Designing a minibinder against a carboxymuconolactone decarboxylase-like protein

The target is a protein containing a carboxymuconolactone decarboxylase-like domain, and the sequence used here may represent a single domain of it.

Target sequence: MQTRMNYYQVHPTVYKQMMQLETFIKEQGLDPVLYELIKIRASQINGCAFCLDMHTRDLRKMGESEERIALLSVWRETPYYTEAEKAVLHLTEVVTQVAQHGVPQDVYDRVLQYFSEKEYMDIIMAINIINSWNRIAISTGMFPGCKG

The starting design is a helical minibinder of 71 residues: GAERRDERAREVARENFERVLELMDELQAALEASGADRNEANYHLMESAHHGDPERVRRLIEEYRERARRR

Folding the sequences together gives this model.
């Protein structure tokens, strides 16, 4: 497998803008575990192996159980996530696939049972950021283990 | 309390990303000087941008500078 270009060398400002978005979301105080769950779920849906490998490793380093890591793709069928986490995972799925059905009102309403309107917007931005990373990584041909 | 710890954690995260921003050109230069191929260089640069971990980036710079000296 081969990456497509010297991506940072070609356009370092893209990386710098993405790092500013990471700084922004970290400043909002989003729960770090929740952020990793969002990132992994979006990466599963988009098929971004590079991002999925990275964020799965990150979540494991945070001390999360193998059940919560391994079963995330089928979270609906498990007792391993809180109702607040399930609401966000559902939102992550619909926003990642937003062209299919938009964001249904009941999905929006469920998130607001656990999060403020400001926090909802923070979660939307977290989803956008990982989707952007997924698109960058996939479109440049990044893959797990490309470091040799 | 917890609010104060959360605010400090957010400040540290911002400072860490700012440090990595300052190091990214140095990391690119070390990768080039070492003869690292495109796949290896792209991996480290994209991972560094994702994580915002300046200690890891400094270790990478040192590692690749050492490789360059061995050539």
């Amino acid at each position: 497998m081969q990456t497509r270009m010297n991506y940072y060398q070609v356009h370092p400002t893209v990386y710098k803008q993405m790092m500013q978005l990471e700084t922004f979301i970290k400043e909002q105080g989003l729960d770090p575990v929740l952020y990793e769950l969002i990132k992994i779920r979006a990466s599963q849906i988009n098929g971004c192996a590079f991002c999925l490998d990275m964020h799965t490793r990150d979540l494991r380093k945070m001390g999360e159980s193998e059940e919560r890591i391994a079963l995330l793709s089928v979270w609906r069928e498990t007792p391993y996530y809180t109702e607040a986490e399930k609401a966000v995972l559902h939102l992550t799925e619909v926003v990642t696939q937003v062209a299919q059905h938009g964001v249904p009102q009941d999905v929006y309403d469920r998130v607001l049972q656990y999060f403020s309107e400001k926090e909802y917007m923070d979660i939307i931005m977290a989803i956008n950021i990982i989707n952007s990373w997924n698109r960058i990584a996939i479109s440049t041909g990044m893959f797990p283990g490309c470091k040799g | 309390g917890a609010e104060r710890r959360d605010e400090r954690a957010r400040e540290v995260a911002r400072e860490n990303f700012e440090r990595v921003l300052e190091l990214m050109d140095e990391l690119q230069a070390a990768l080039e000087a070492s003869g690292a191929d495109r796949n290896e260089a792209n991996y480290h640069l994209m991972e560094s941008a994702h994580h915002g971990d300046p200690e890891r980036v400094r270790r990478l710079i040192e590692e690749y500078r050492e490789r360059a000296r061995r050539r």

The site is largely helical. It includes the target's aromatic Y7, Y8, Y15, F50 and W133, its methionines M19 and M54, and loops near both ends of its chain. The binder meets it with its first two helices. All structures and binding effects here are computed, not measured, and may be mistaken. Each mutant is compared with the parent, the best design up to that point.

1. The first mutation is N39G, in the binder's second helix. N39 hydrogen bonds to the target's T3 and the backbone of M1 and T3, and rests against its F143 and C146. Predicted binding is about unchanged, and the parent stays. Glycine only grazes the target's T3, C146 and K147, so the asparagine's hydrogen bonds appear dispensable.

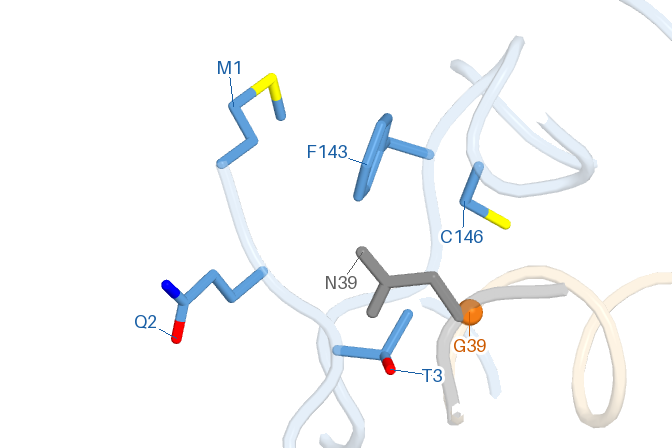
N39G near the target's M1, T3, F143 and C146, with the old side chain in gray, the new in orange and target residues in blue. Each close-up shows one of several predicted models, with close polar atoms joined by dashes; the discussion ignores those that don't recur across predictions.

2. N39L puts leucine at the same position, again removing the amide that bonds to the start of the target chain. The predicted loss is large, and the mutant is discarded. It has no reliable bound pose. Since glycine is tolerated, the likely trouble is fitting a branched, nonpolar group into polar surroundings.

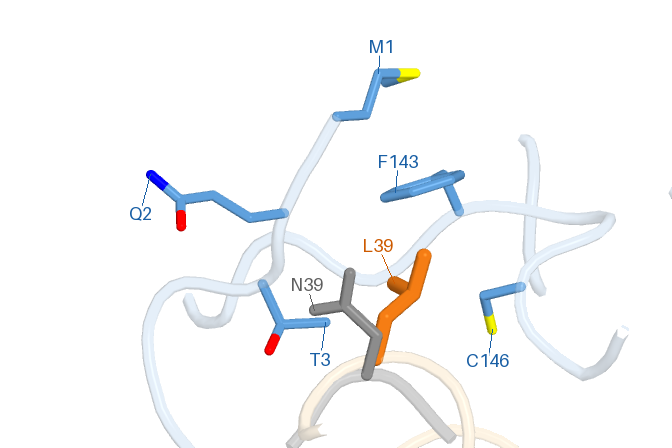
N39L beside the target's M1, Q2, T3, F143 and C146.

3. E40G, L45V and E47P all alter the second helix. E40 makes a backbone hydrogen bond with the target's C146 and touches its K147, while L45 meets target Y8 and E47 meets target M54. The modelled interaction gets far weaker, so the parent is kept. No dependable pose emerges. All three new residues favor helices less than the old ones, proline especially, so the helix may be disrupted.

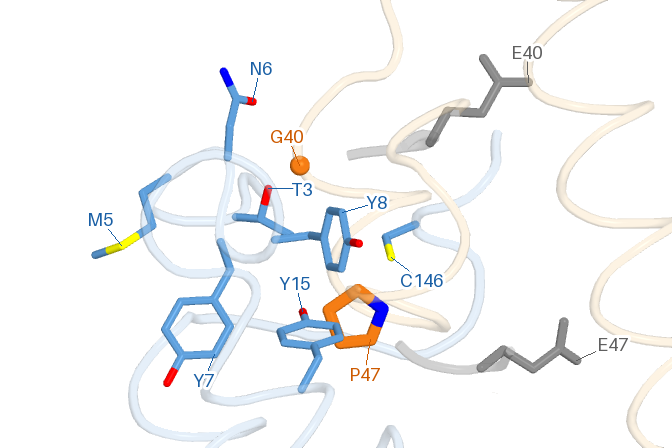
E47P and E40G, with the mutant laid onto the parent's pose, and the target's T3, M5, N6, Y7, Y8, Y15 and C146.

4. L45F replaces the binder leucine that touches the target's Y8. This mutant is predicted to bind more tightly and becomes the parent. F45 reaches the target's Y7 and Y15 as well as Y8. A broad aromatic ring probably fills the space among these tyrosines better than leucine does.

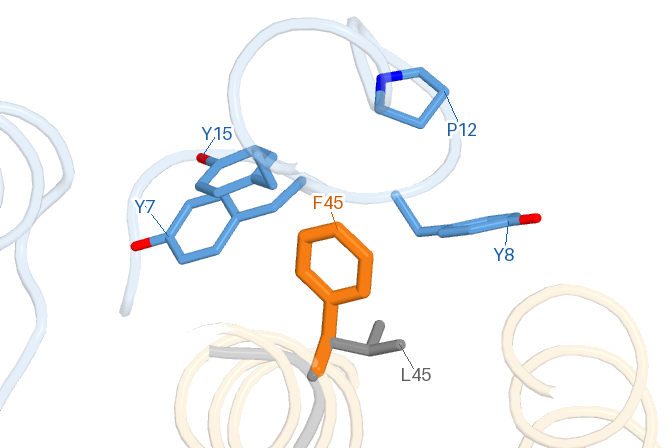
L45F among the target's Y7, Y8, P12 and Y15.

5. E47Q removes the charge from a binder residue lying against the target's M54. The result is a predicted loss, and E47 is retained. Glutamine still touches M54, while the binder's F45 loses target Y7 and some first-helix contacts shift. The local contacts do not explain the loss.

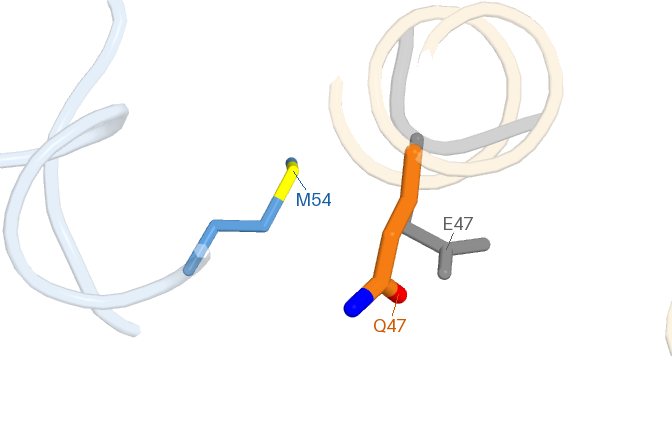
E47Q next to the target's M54.

6. This mutant combines R38D, Y43F and M46W. R38 lies along the target's Q2, M5 and N6 and bonds to its T3 backbone. Y43 touches target F50, C146 and K147, and M46 sits among target Y7, Y15, F50, W133 and M142. The modelled interaction holds roughly level, and none is carried forward. W46 adds the target's C51, M54 and A137, F43 trades K147 for M54, and D38 loses the T3 bond. Gains and losses may cancel.

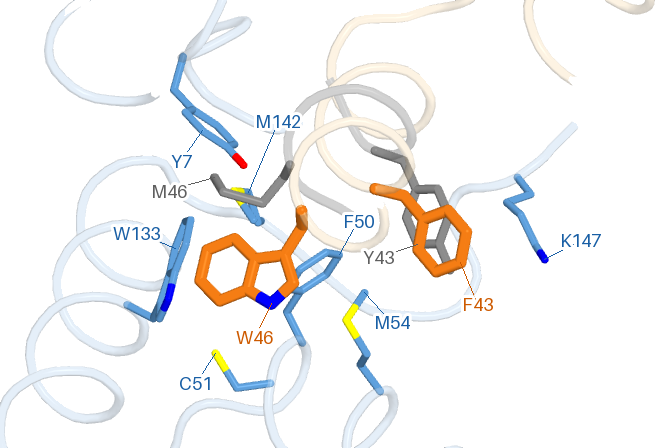
M46W and Y43F with the target's Y7, F50, C51, M54, W133, M142 and K147.

7. N42L changes a second-helix asparagine that hydrogen bonds to the target's T3 and the backbone of its M5 and Y7. The mutant is predicted to bind much more weakly and is dropped. Leucine touches the target's T3, N6, Y7 and M142 but cannot replace those bonds. It probably leaves polar backbone groups covered and without partners.

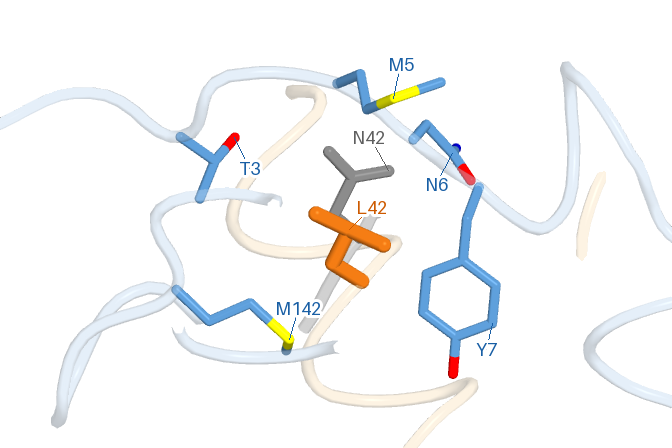
N42L with the target's T3, M5, N6, Y7 and M142.

8. E26R, F45L and R58E come together. The binder's E26 and R58 have no lasting target contact, while F45 meets the target's Y7, Y8 and Y15. There is little predicted change, and the parent keeps F45. Leucine again reaches only Y8, and the swapped charges make no steady contact. The contacts do not show why reversing L45F costs so little here, which tempers the case for phenylalanine.

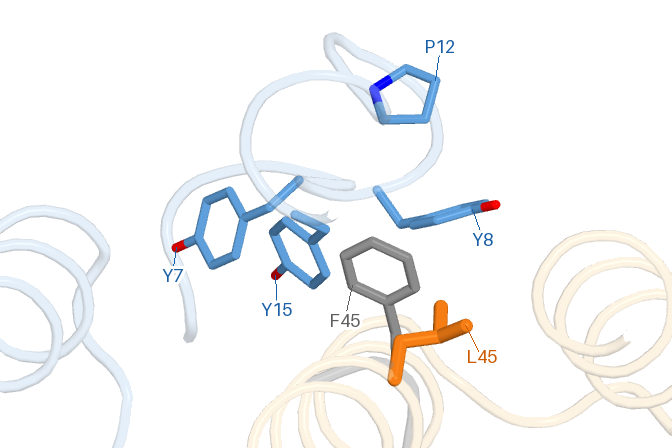
F45L beside the target's Y7, Y8, P12 and Y15.

9. Q28N, R38I and G52Q alter the first helix, the second helix and the following loop. Q28 touches the target's Y8, R38 runs along its Q2, T3, M5 and N6, and G52 only brushes its K26. The modelled interaction gets stronger, and all three enter the parent. N28 gains a hydrogen bond to target N6, and I38 rests on target T3, M5 and N6. Q52 bonds to the target's T23 and M19 backbone and contacts its K26. The new polar contacts plausibly help, but no mutation can be credited alone.

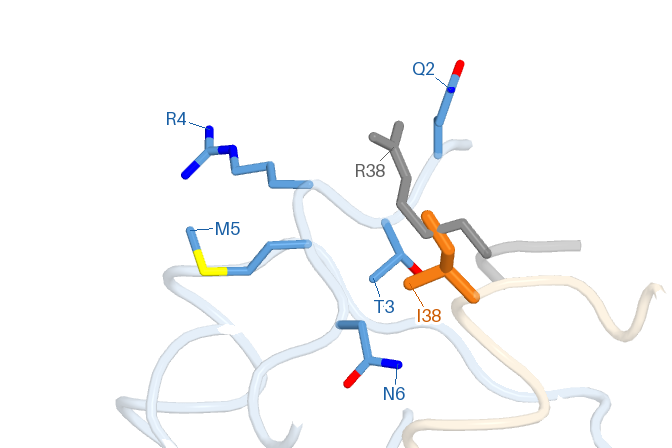
R38I along the target's Q2, T3, R4, M5 and N6.

10. Y43E replaces a binder ring that lies against the target's F50, M54 and C146. Binding is predicted to weaken, so tyrosine stays. E43 keeps F50 and forms a salt bridge with the target's R57, but it also approaches the like charge of target D53. Repulsion and lost nonpolar packing probably outweigh the salt bridge.

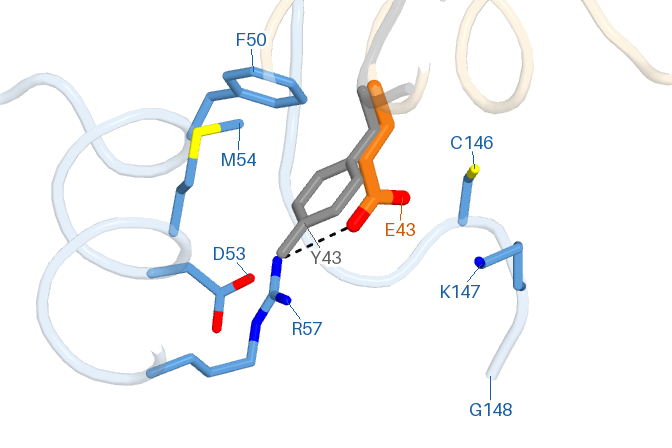
Y43E with the target's F50, D53, M54, R57 and C146.

11. M24A shortens a first-helix side chain that touches the target's Y8 and Y15. It brings a predicted gain and is carried forward. Alanine still contacts both tyrosines. The binder's L21 now meets target Y15, its S48 hydrogen bonds to that residue, and its F45 gains a backbone hydrogen bond with target Y7, though a few other contacts disappear. The smaller side chain may let both helices settle around the tyrosines.

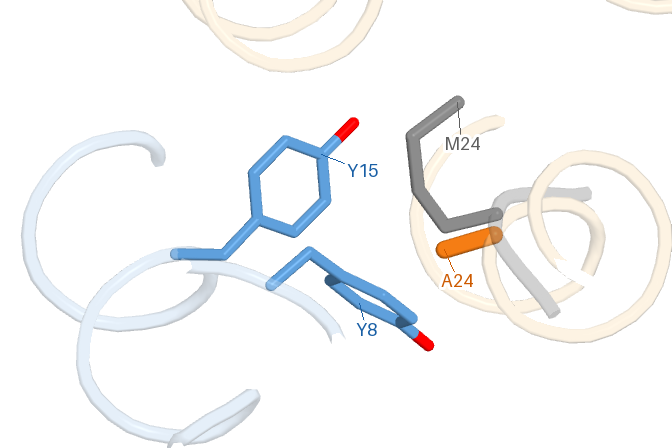
M24A facing the target's Y8 and Y15.

12. The next mutant carries F17H, A41L and H50Y. F17 covers the target's M19 and Q20, A41 skims its N6, and H50 hydrogen bonds to its E22, K39 and W133. The modelled interaction gets weaker, and the parent is unchanged. H17 gains a bond to target T23, and L41 leans on target N6. Y50 bonds to target H55 but gives up the histidine's bonds to E22, K39 and W133. Losing that network is a plausible cause, although it is not tested separately.

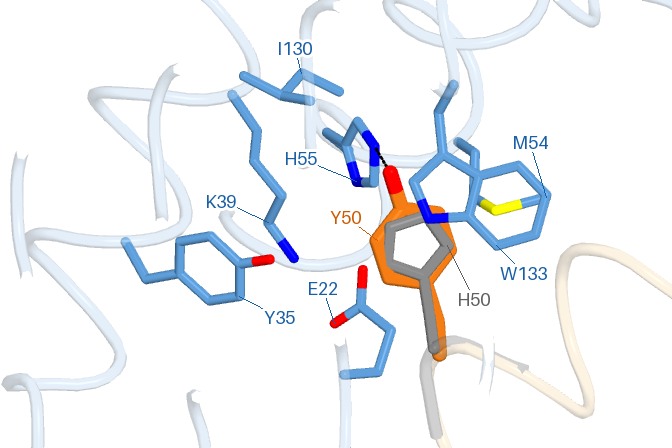
H50Y with the target's E22, K39, M54, H55 and W133.

13. H44Y changes a binder residue in faint contact with the target's G148. The mutant is predicted to bind about as well as the parent and is not adopted. Tyrosine lies against the target's C146 and G148, while binder E47 loses target M54. Extra contact with this terminal loop seems to offer little.

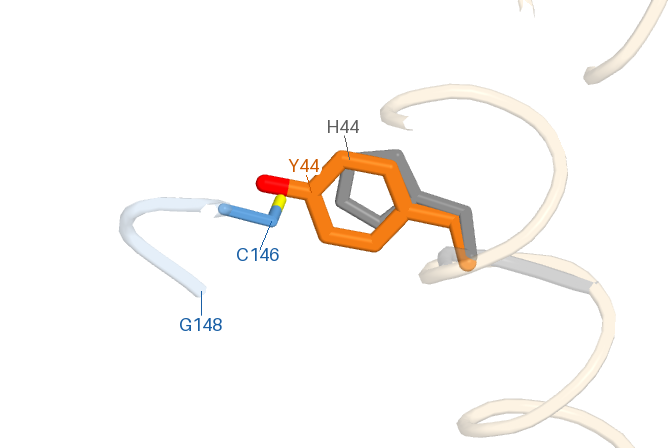
H44Y near the target's C146 and G148.

14. A13G, N39D and F45H are made together. A13 is just within reach of the target's T23 and E27, N39 bonds to its T3 and F143 backbone, and F45 sits among its Y7, Y8 and Y15. A large predicted loss follows, and the mutant is set aside. G13 has no steady contact, D39 loses the backbone bond, and H45 keeps the same neighbors. A less stable first helix, the new charge or the more polar ring could each contribute.

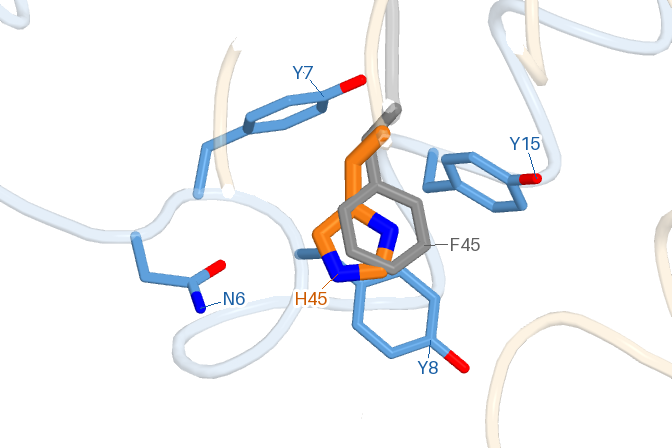
F45H with the target's N6, Y7, Y8 and Y15.

15. This mutant has M46F, A49N and Q52M. M46 nestles among the target's F50, C51, M54, W133 and M142, A49 meets its Y15 and W133, and Q52 bonds to its T23 and M19 backbone. The modelled interaction gets much weaker, and all three are rejected. F46 touches more of the nonpolar patch and N49 bonds to the target's Y7 and M19 backbone, but M52 cannot make the glutamine's bonds. The binder's H50 also loses its bonds to target K39 and W133, perhaps because larger neighbors displace it.

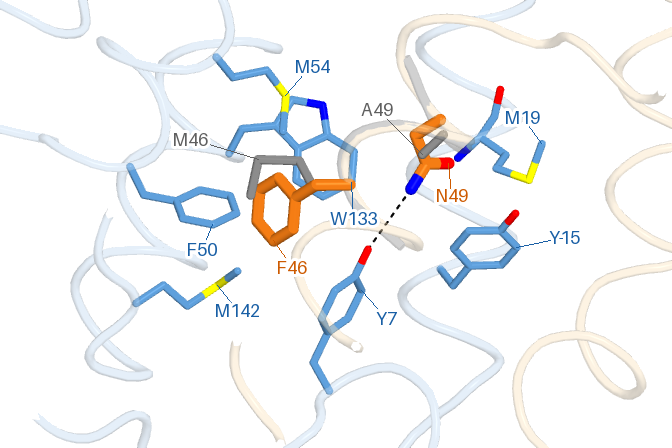
M46F and A49N with the target's Y7, Y15, M19, F50, M54, W133 and M142.

16. A41I enlarges the binder alanine that skims the target's N6. Predicted binding hardly moves, and alanine is kept. Isoleucine has similarly slight contact with N6, suggesting that this position lies at the rim, where bulk adds little.

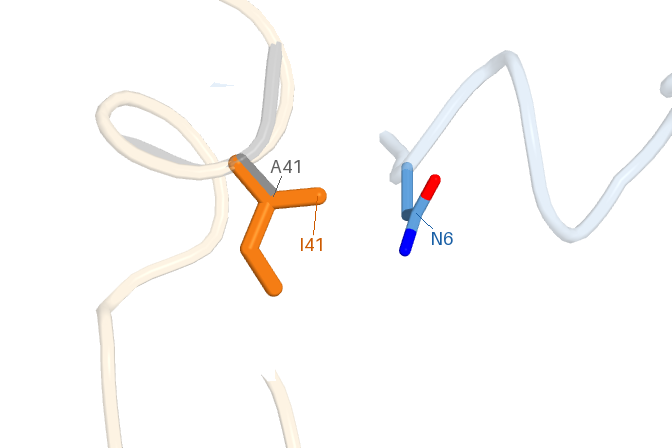
A41I beside the target's N6.

17. A24V, N42H and F45N change three binder residues around the target's tyrosines. A24 touches target Y8 and Y15, N42 bonds to the backbone of target M5 and Y7, and F45 contacts target Y7, Y8 and Y15. The mutant is predicted to bind more weakly, and the parent stands. V24 keeps its neighbors. H42 loses the M5 bond but gains one to target T140, and N45 bonds to target N6. The binder's D25 and N28 lose bonds to target Y8 and N6, respectively. Crowding at 24 or 42, or loss of the ring at 45, may be responsible.

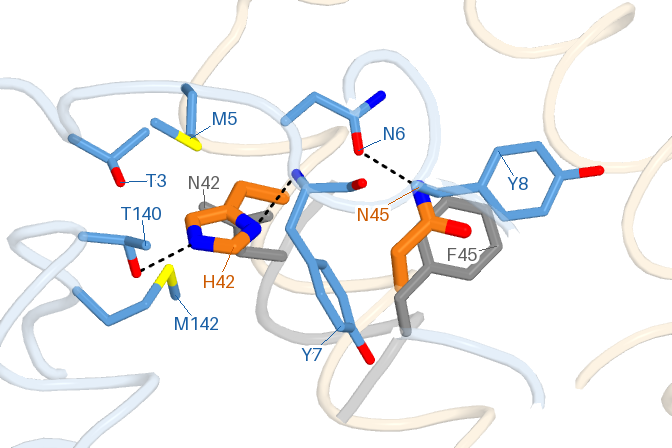
N42H and F45N with the target's T3, M5, N6, Y7, Y8, T140 and M142.

The best design overall is mutant 11, which carries M24A, Q28N, R38I, F45 from L45F, and G52Q. It is predicted to bind far more tightly than the starting design, and its interface is modelled with confidence.

Final sequence: GAERRDERAREVARENFERVLELADELNAALEASGADINEANYHFMESAHHQDPERVRRLIEEYRERARRR

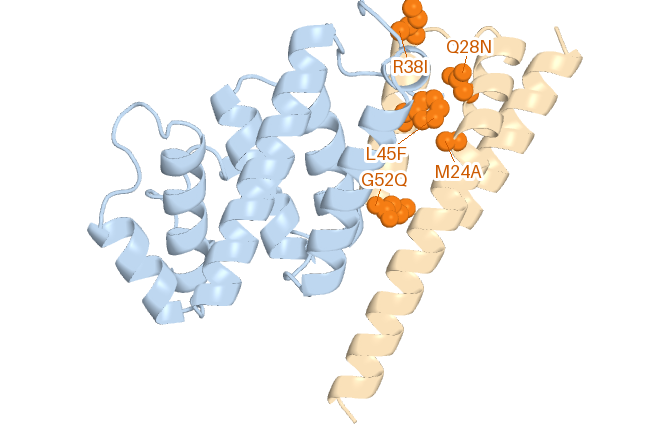
The final complex, with the target in pale blue, the binder in pale orange and side chains that differ from the start as orange spheres.

The predictions favor a binder that fits closely around the target's Y7, Y8 and Y15, with a small alanine at binder position 24 and, less certainly, phenylalanine at 45. The target's nonpolar patch around F50, M54, W133 and M142 is covered by the binder's Y43 and M46. Its M19 is covered by the binder's F17 and V20.

Among polar binder residues, the clearest preference is for asparagine at 42, where it bonds to the target's backbone. Glutamate is favored over glutamine at 47, for reasons that remain unclear. The binder's H50 and Q52 supply hydrogen bonds around the target's E22, T23 and K39, though their support, like that for N28 and I38, comes only from combined mutations.

The predictions argue against leucine at binder positions 39 and 42, glutamate at 43 and, more tentatively, helix-breaking residues in either binding helix. Added bulk at 41 or 44 brings no predicted benefit.